# Recognition of a DUF1659 domain by an antibody Fv

A phenylalanine stands on a strand of the target, a DUF1659 domain-containing protein from Oscillospiraceae, with the light-chain loops of an antibody Fv gathered around its ring. Elsewhere in the site, a loop presents an aspartate and a leucine, and a helix offers a mixture of nonpolar and hydrogen-bonding side chains.

Target sequence: MDIEYLLKKSCISLEGQAFTTYGIAAVELRSRKTQFEITDVSLDKAFVSNLVKILNSSKIEICHFSEVVTDELNK

Starting design: VH: QVQLVQSGAEVKKPGASVKVSCKAFGYTFTDYYIHWVRQAPGQGLEWVGWINPQVGVTNYAQKFQGRVTMTRDTSISTAYMELSRLRSDDTAVYYCARSYRLFLGFDIWGQGTMVTVSS VL: DIQMTQSPSSVSASVGDRVTIACRASESVDKYLNWYQQRPGKAPQLLIYAASNLQSGVPSRFSGSGSGTDFTLTINSLQPEDFATYYCQQSYRLRHTFGGGTKLEIK

Computed backbone of the complex, before any changes:
């Protein structure tokens, strides 16, 4: 399965205030279907963008996606 | 009614482990983060970590890294915190609490679980 | 980790008074600052989220203000049930931190 990890921006409105968070989607390239998504990884776009680069460059298998995210959050 | 119900008080010896449970009622368990917060007798609140119940991703305070494990069982809407290699300064009330997003406040709290670590 | 410093550590006040409690972050937390009330022997309860938003069911005499590093909780017209300890907490970083608490005594 060919997986690409993509930055996913989410915008939340609460009591008239806007909040932006960044998550990561695992997308199967041929079907372009999202196979798995981790929302609310960080408020820091640069941090999440770097994590996406690590996931793609290391060709992380989707079954390890949550584990790698957890490991990076806990550094 | 929305609530978090925790397991009962524990008495442990130094070096042991404890596992506290937190069962969610009245809401969709996987839509909210679960945080764990402890309070030693006469002391303030100390954040221990969070779990995203939908995907199992966790984040721990640095002082607990390597000693704490947070898990969940979505089939019974229950979160767990296990703390290992206990020492006397781990004596505290341990709370679970939920938040809608990581960056929002903790709107519902469990009743707390007293963990006493003594020889 | 972001250090949260509350002041004062304790305060005594009379019913009807206005009380302010300060919270300072060691670096900017933007608006991601929450306030909790803890009555003796009880779990904490959320009062204010995102610096200034009143949690549902919280009396309007409570208000929060600030952004960046300096935040204030204000209680207008103090009531007997407001005897409690108050904590600030930043949720800007993934690793959250609480302030040391402010104990409010009512005379």
């Amino acid at each position: 399965m060919d997986i690409e990890y993509l930055l996913k921006k989410s915008c939340i409105s609460l009591e008239g205030q806007a909040f932006t968070t960044y998550g990561i989607a695992a997308v199967e390239l041929r079907s372009r279907k999202t196979q798995f998504e981790i929302t609310d990884v960080s408020l820091d776009k640069a941090f999440v963008s770097n994590l996406v680069k690590i996931l793609n460059s290391s060709k992380i298998e989707i079954c390890h996606f949550s584990e790698v995210v957890t490991d990076e959050l806990n550094k | 009614q929305v609530q978090l119900v925790q397991s009962g008080a524990e008495v442990k010896k130094p070096g042991a482990s404890v596992k506290v449970s937190c069962k969610a009622f009245g809401y969709t368990f996987t839509d909210y983060y679960i945080h764990w917060v402890r309070q030693a007798p006469g002391q303030g609140l100390e954040w221990v970590g969070w779990i995203n119940p939908q995907v199992g991703v966790t984040n721990y305070a640095q002082k607990f890294q390597g000693r704490v494990t947070m898990t969940r069982d979505t089939s019974i809407s229950t979160a767990y915190m296990e703390l290992s290699r206990l020492r006397s300064d781990d004596t505290a009330v341990y709370y679970c609490a939920r938040s809608y997003r990581l960056f929002l406040g903790f709107d519902i709290w469990g009743q707390g679980t007293m963990v006493t670590v003594s020889s | 980790d972001i250090q949260m410093t509350q002041s004062p550590s304790s305060v005594s006040a009379s019913v009807g008074d206005r009380v302010t409690i300060a919270c300072r972050a060691s670096e900017s937390v933007d608006k991601y600052l929450n306030w909790y009330q803890q009555r003796p022997g009880k779990a904490p309860q959320l009062l204010i989220y995102a610096a200034s938003n009143l949690q549902s069911g919280v009396p309007s005499r409570f208000s929060g203000s600030g952004s960046g590093t300096d935040f204030t909780l204000t209680i207008n017209s103090l009531q007997p049930e407001d005897f409690a300890t108050y904590y600030c907490q930043q949720s800007y970083r993934l690793r959250h931190t609480f302030g040391g608490g402010t104990k409010l005594e009512i005379k």

Every structure and every effect on binding described here comes from computation, not experiment. Antibody residues carry the prefix H: for the heavy chain or L: for the light chain, and target residues carry none. Numbering is sequential along each chain and follows no antibody scheme. Each mutant is made from the running best, initially the starting design, and compared with it.

## 1. H:T58S

The predicted effect of H:T58S on binding is essentially nil. In CDR-H2, H:Thr58 hydrogen-bonds through its backbone to Thr70 and Asn74 of the target helix. Serine lacks threonine's methyl group but makes the same backbone bonds, which probably explains the tolerance. The starting design remains the running best.

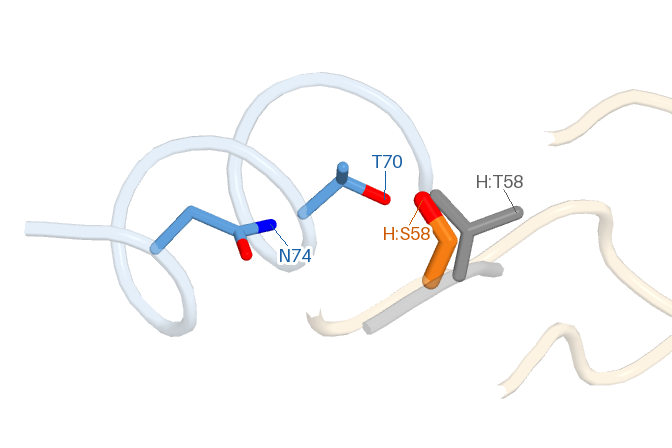
H:T58S beside target Thr70 and Asn74, with the old side chain in gray, the new one in orange and target residues in blue. Dashes in these pictures mark polar contacts in a single prediction; only those that persist from model to model count as bonds in the text.

## 2. L:Y32R

After L:Y32R, the binder is expected to hold the target far more loosely than the running best does. L:Tyr32 of CDR-L1 lies against Phe19, the strand phenylalanine, and Leu43, the loop leucine. Arginine still reaches both, but the hydrogen bond from L:Arg95 to the Asn74 backbone disappears. A flexible, charged side chain seems a poor substitute for a ring against these nonpolar partners, and tyrosine stays.

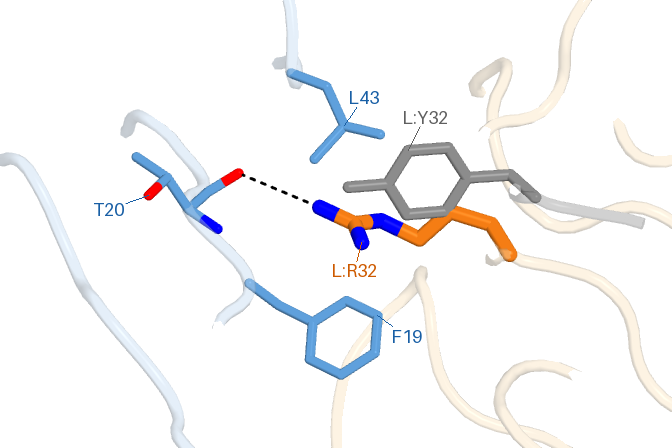
L:Y32R with target Phe19, Thr20 and Leu43.

## 3. L:A50Y

Predicted affinity after L:A50Y is reduced. L:Ala50 in CDR-L2 rests against Phe19, and tyrosine keeps that contact while extending to Gln17. The added contact brings no benefit, perhaps because the space beside Phe19 accommodates a methyl group more easily than a ring. The mutation is dropped.

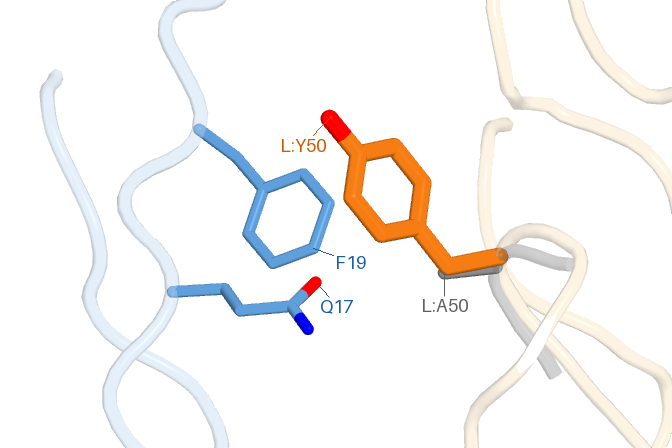
L:A50Y with target Gln17 and Phe19.

## 4. L:K31F

For L:K31F, the model expects binding to fall. L:Lys31 of CDR-L1 touches Phe19, whereas phenylalanine touches both Phe19 and Gln17. The contacts alone do not explain the decline. Lysine may suit this spot because it can lay its methylene groups against the target ring and leave its charge in water. It is retained.

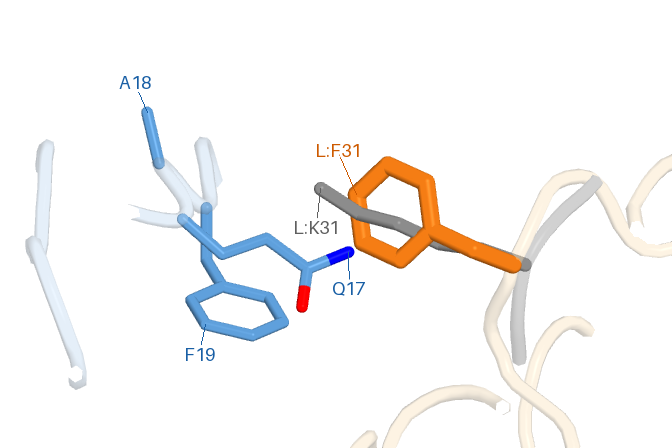
L:K31F with target Gln17, Ala18 and Phe19.

## 5. L:Y32K

L:Y32K greatly weakens predicted binding. With tyrosine, this position meets Phe19 and Leu43; with lysine, the complex cannot be modelled reliably, so no new contacts can be described. As with arginine, the likely cost lies in trading a flat ring for a mobile, charged chain. The running best is unchanged.

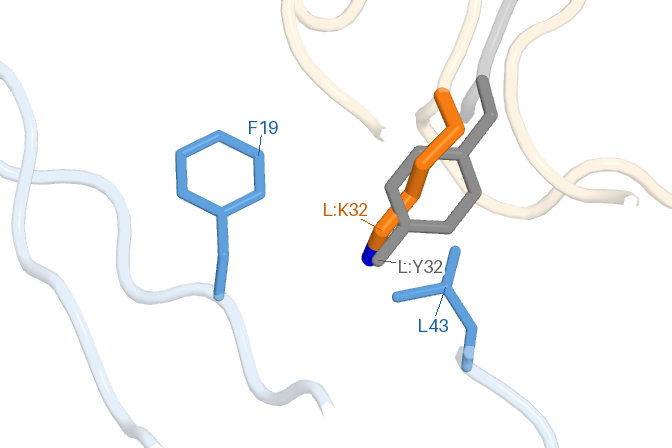
L:Y32K with target Phe19 and Leu43.

## 6. L:L94Y

L:L94Y moves computed binding in neither direction to any clear degree. L:Leu94 in CDR-L3 contacts Ser42 and Leu73. Tyrosine keeps Leu73 and exchanges Ser42 for Phe47. Any gain from meeting an aromatic partner may be offset by the lost contact or the extra bulk, and leucine stays in the running best.

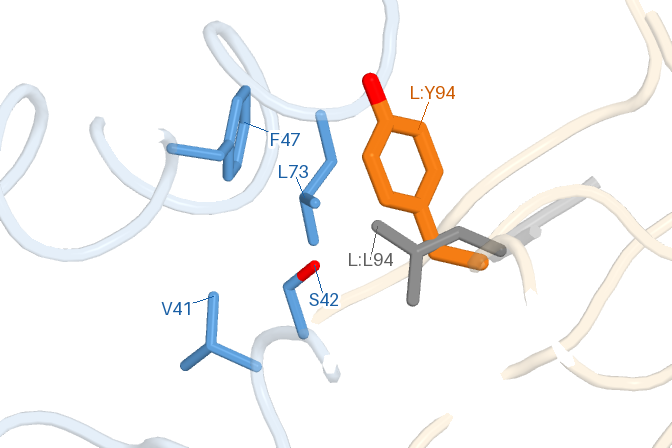
L:L94Y with target Val41, Ser42, Phe47 and Leu73.

## 7. H:G56Y

After H:G56Y, the binder is predicted to grip the target more tightly than the running best does. H:Gly56 of CDR-H2 only grazes Thr70, and tyrosine makes no more than glancing contact with Ser66 and Thr70, so direct contacts do not account for the gain. Replacing a flexible glycine might steady the loop, where the neighbors H:Val55 and H:Val57 lie against the target. The mutant becomes the running best.

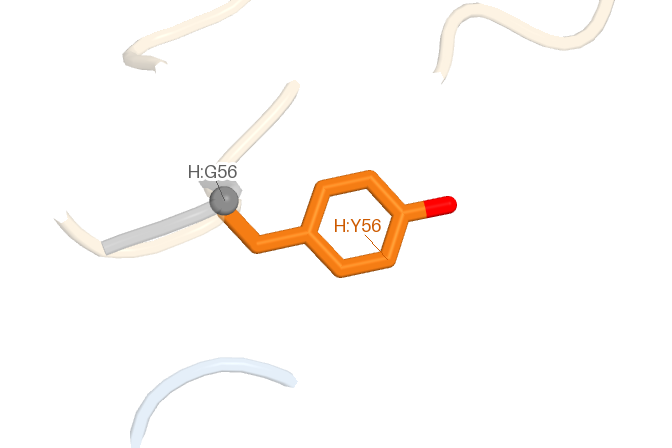
H:G56Y, with no target residue near enough to be drawn.

## 8. H:T58S

Modelled affinity after H:T58S, now made alongside H:Tyr56, is reduced. The backbone bonds to Thr70 and Asn74 persist, and packing is even gained elsewhere, by H:Asn59 against Leu73 and by L:Leu94 against Ser42 and Phe47. These contacts offer no explanation for the loss. Since the same mutation is neutral in the starting design, its effect may depend on the surrounding sequence. Threonine is kept.

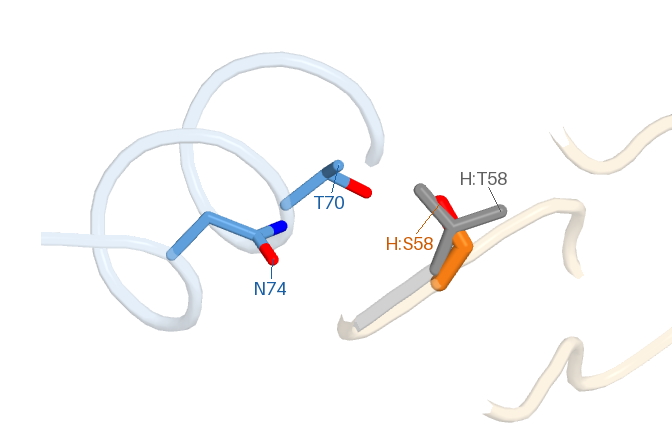
H:T58S with target Thr70 and Asn74.

## 9. H:R101F

For H:R101F, the model expects binding to rise sharply. H:Arg101 in CDR-H3 lies against Ile12 and Asp40, and phenylalanine has the same partners. The arginine forms a salt bridge with Asp40 in the starting design, but that bridge is already absent from the running best, so there may be little to lose by removing the charge.

A rigid, nonpolar ring plausibly matches Ile12 better and costs less to withdraw from water. Although H:Val57 loses its contact with Ile38, the mutation is carried forward with H:G56Y.

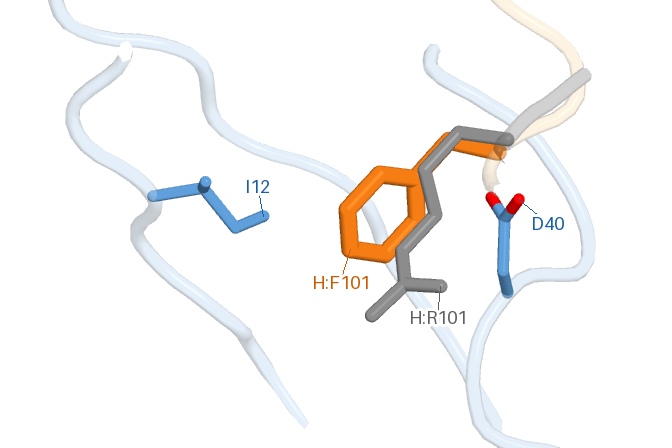
H:R101F with target Ile12 and Asp40.

## 10. H:Y33S

H:Y33S is predicted to weaken binding. In the running best, H:Tyr33 of CDR-H1 presses against Asp40 and hydrogen-bonds to both its side chain and its backbone. Serine also bears a hydroxyl, but it appears too short to deliver it and makes no lasting contact with the target. New contacts from H:Val57 to Ile38 and Thr70 do not make up the difference, and tyrosine stays.

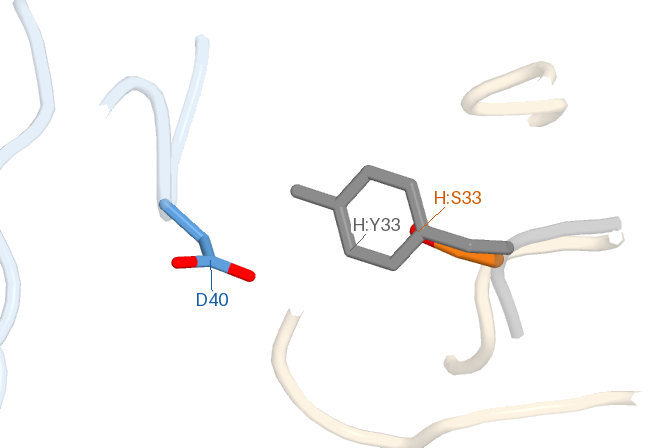
H:Y33S with target Asp40.

## 11. L:Y32T

With L:Y32T, the direction of predicted binding is steeply downward. Threonine keeps tyrosine's contact with Phe19 but not that with Leu43, suggesting that it is too small to span them. In the heavy chain, H:Tyr33 and H:Leu102 also stop packing against Asp40. Gln17 gains hydrogen bonds from L:Ser52 and the backbone of L:Ala50, but these do not compensate, and the mutant is set aside.

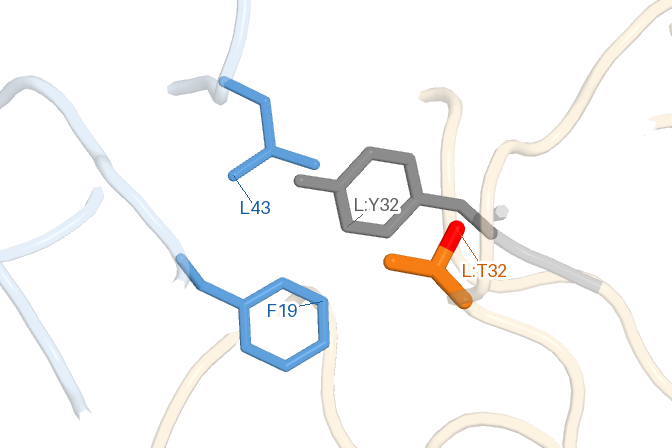
L:Y32T with target Phe19 and Leu43.

## 12. H:T58S

After H:T58S, this time with both H:Tyr56 and H:Phe101 present, the modelled binder holds on about as tightly as the running best does. The backbone bonds to Thr70 and Asn74 again survive, as is reasonable for interactions that do not use the binder's side chain. With no advantage to serine, threonine remains.

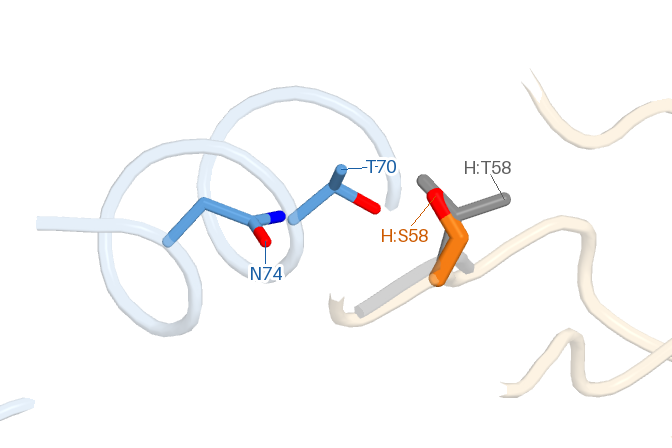
H:T58S next to target Thr70 and Asn74.

## 13. L:N53L

Computed affinity after L:N53L is about unchanged. L:Asn53 in CDR-L2 hydrogen-bonds to Gln17. The leucine side chain cannot do so and instead rests against Glu15 and Gln17, while L:Lys31 picks up a hydrogen bond to Gln17. The exchange appears roughly even, with the glutamine still given a polar partner. The mutation is not adopted.

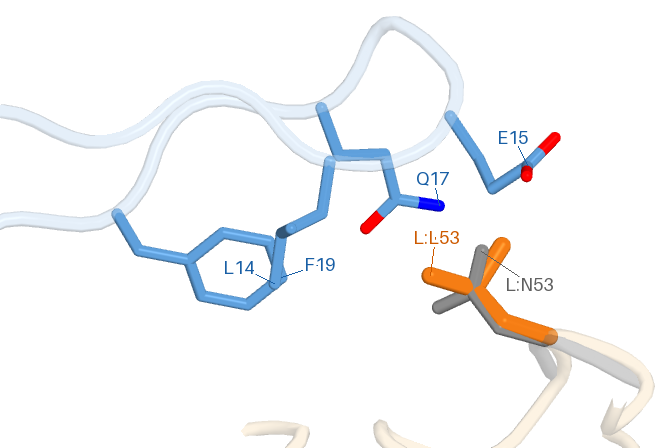
L:N53L with target Leu14, Glu15, Gln17 and Phe19.

## 14. L:Y32L

For L:Y32L, the model expects a large fall in binding. Leucine touches Phe19 but, unlike tyrosine, misses Leu43. Phe19 also loses its contacts with H:Phe103 and L:Ala50, and L:Asn53 gives up its hydrogen bond to Gln17 while coming against Glu15. Hydrophobicity alone therefore seems insufficient here; the tyrosine ring may also help arrange its neighbors around Phe19. It is retained.

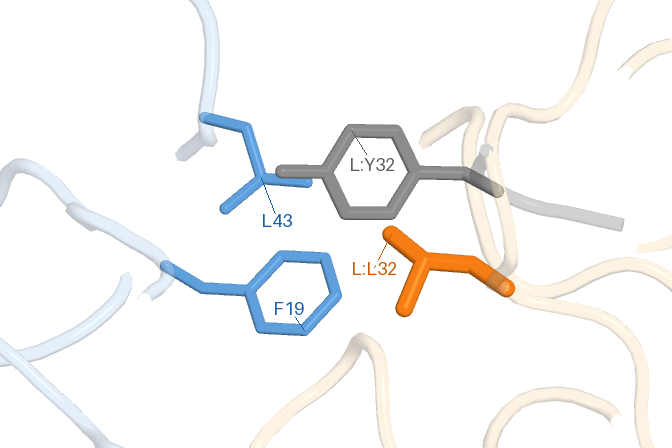
L:Y32L with target Phe19 and Leu43.

## 15. L:R95Y

L:R95Y severely weakens modelled binding. L:Arg95 of CDR-L3 hydrogen-bonds to the backbone of Asn74, at the end of the target helix. Tyrosine finds no stable contact, and neighboring L:Leu94 loses touch with Leu73. The carboxyl end of a helix exposes carbonyl oxygens that suit a long, positively charged donor, which may be why tyrosine cannot stand in. Arginine stays.

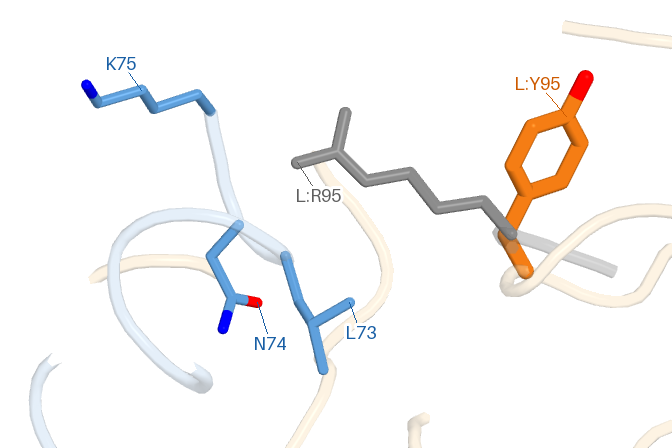
L:R95Y with target Leu73, Asn74 and Lys75.

## 16. L:Y32R

L:Y32R, now made in the design carrying H:G56Y and H:R101F, sends predicted binding sharply downward. Where tyrosine sits against Phe19 and Leu43, the arginine mutant yields no trustworthy bound arrangement to inspect. The heavy-chain gains apparently do not relieve the dependence on this tyrosine, and the running best stands.

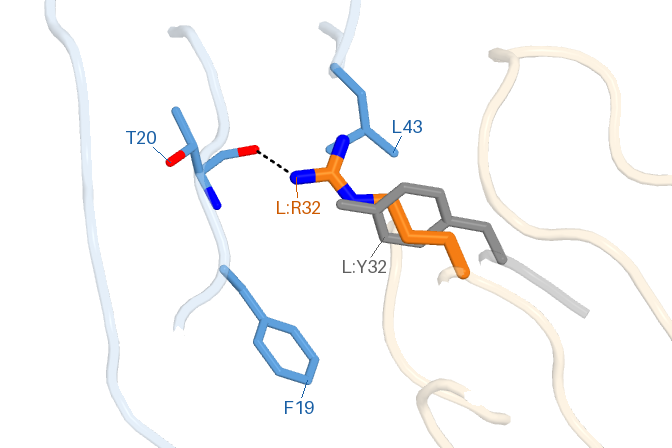
L:Y32R beside target Phe19, Thr20 and Leu43.

## 17. L:L94H

After L:L94H, the binder is expected to hold the target more tightly than the running best does. Histidine keeps leucine's contact with Leu73 and trades Ser42 for Phe47. Elsewhere, L:Arg95 gains packing against Asn74, and H:Val57 regains Ile38.

Tyrosine at this position also reaches Phe47 and Leu73 without a gain, so touching Phe47 is unlikely to be the whole explanation. The smaller, more polar imidazole may fit better, although the two mutations are made in different backgrounds. The mutant becomes the running best.

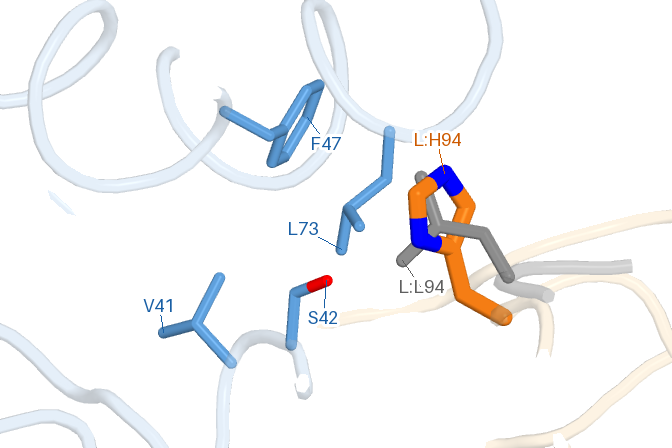
L:L94H with target Val41, Ser42, Phe47 and Leu73.

## 18. H:T58Q

Predicted affinity after H:T58Q is essentially unchanged. Glutamine makes the same backbone hydrogen bonds to Thr70 and Asn74 as threonine, and its longer side chain adds no contact. This fits a position that engages the target mainly through its main chain. Threonine is kept.

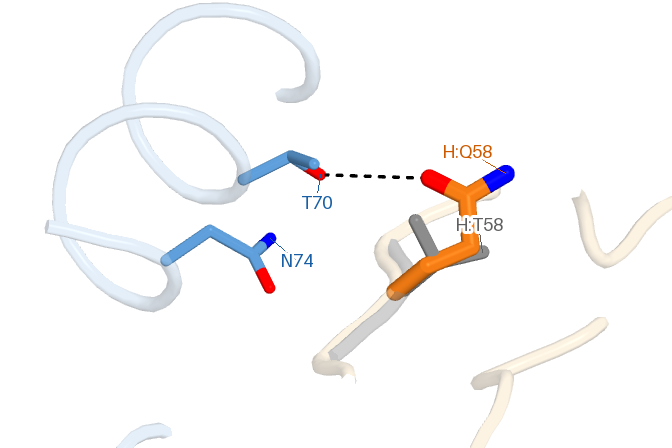
H:T58Q with target Thr70 and Asn74.

## The best design

The best design overall is mutant 17, which combines H:G56Y, H:R101F and L:L94H. Its predicted binding is far stronger than that of the starting design, and its interface is modelled with confidence.

Final sequence: VH: QVQLVQSGAEVKKPGASVKVSCKAFGYTFTDYYIHWVRQAPGQGLEWVGWINPQVYVTNYAQKFQGRVTMTRDTSISTAYMELSRLRSDDTAVYYCARSYFLFLGFDIWGQGTMVTVSS VL: DIQMTQSPSSVSASVGDRVTIACRASESVDKYLNWYQQRPGKAPQLLIYAASNLQSGVPSRFSGSGSGTDFTLTINSLQPEDFATYYCQQSYRHRHTFGGGTKLEIK

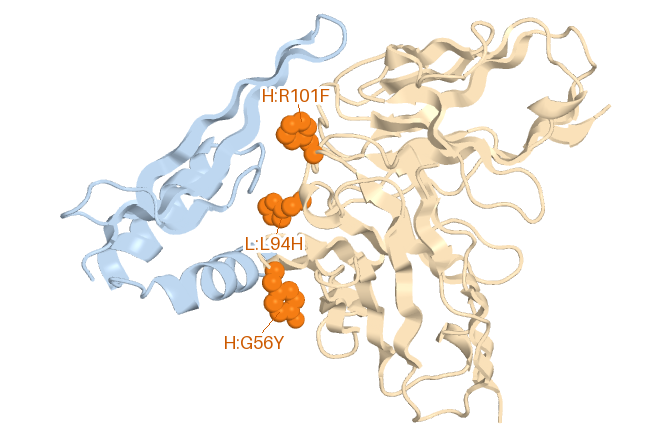
The whole final complex, with the target in pale blue, the binder in pale orange and the side chains that differ from the start as orange spheres.

## What this target wants from a binder

At Phe19 and Leu43, the predictions favor a ring that spans both, supplied by L:Tyr32 and accompanied by H:Phe103. Arginine, lysine, threonine and leucine in place of that tyrosine all carry large predicted penalties. More aromatic bulk nearby is disfavored: L:Ala50 is preferred to tyrosine, and L:Lys31 to phenylalanine. Beside Gln17, L:Asn53 can give way to leucine with little effect.

Around Ile12 and Asp40, the predictions favor the nonpolar ring of H:Phe101 over arginine, despite the nearby negative charge. The aspartate receives hydrogen bonds from the H:Leu102 backbone and from H:Tyr33, whose reach serine cannot match.

Along the helix from Ser66 to Asn74, the favored design combines packing by H:Trp50 and H:Val57 with hydrogen bonds from H:Asn59 and the backbone of H:Thr58, where neither serine nor glutamine offers a gain. H:Tyr56 is preferred to glycine, possibly for an indirect reason. At the end of the helix, the predictions favor the compact ring of L:His94 against Phe47 and Leu73, and the long donor L:Arg95 at the Asn74 backbone. The changes most to be avoided are those that give up this arginine or the tyrosine spanning Phe19 and Leu43.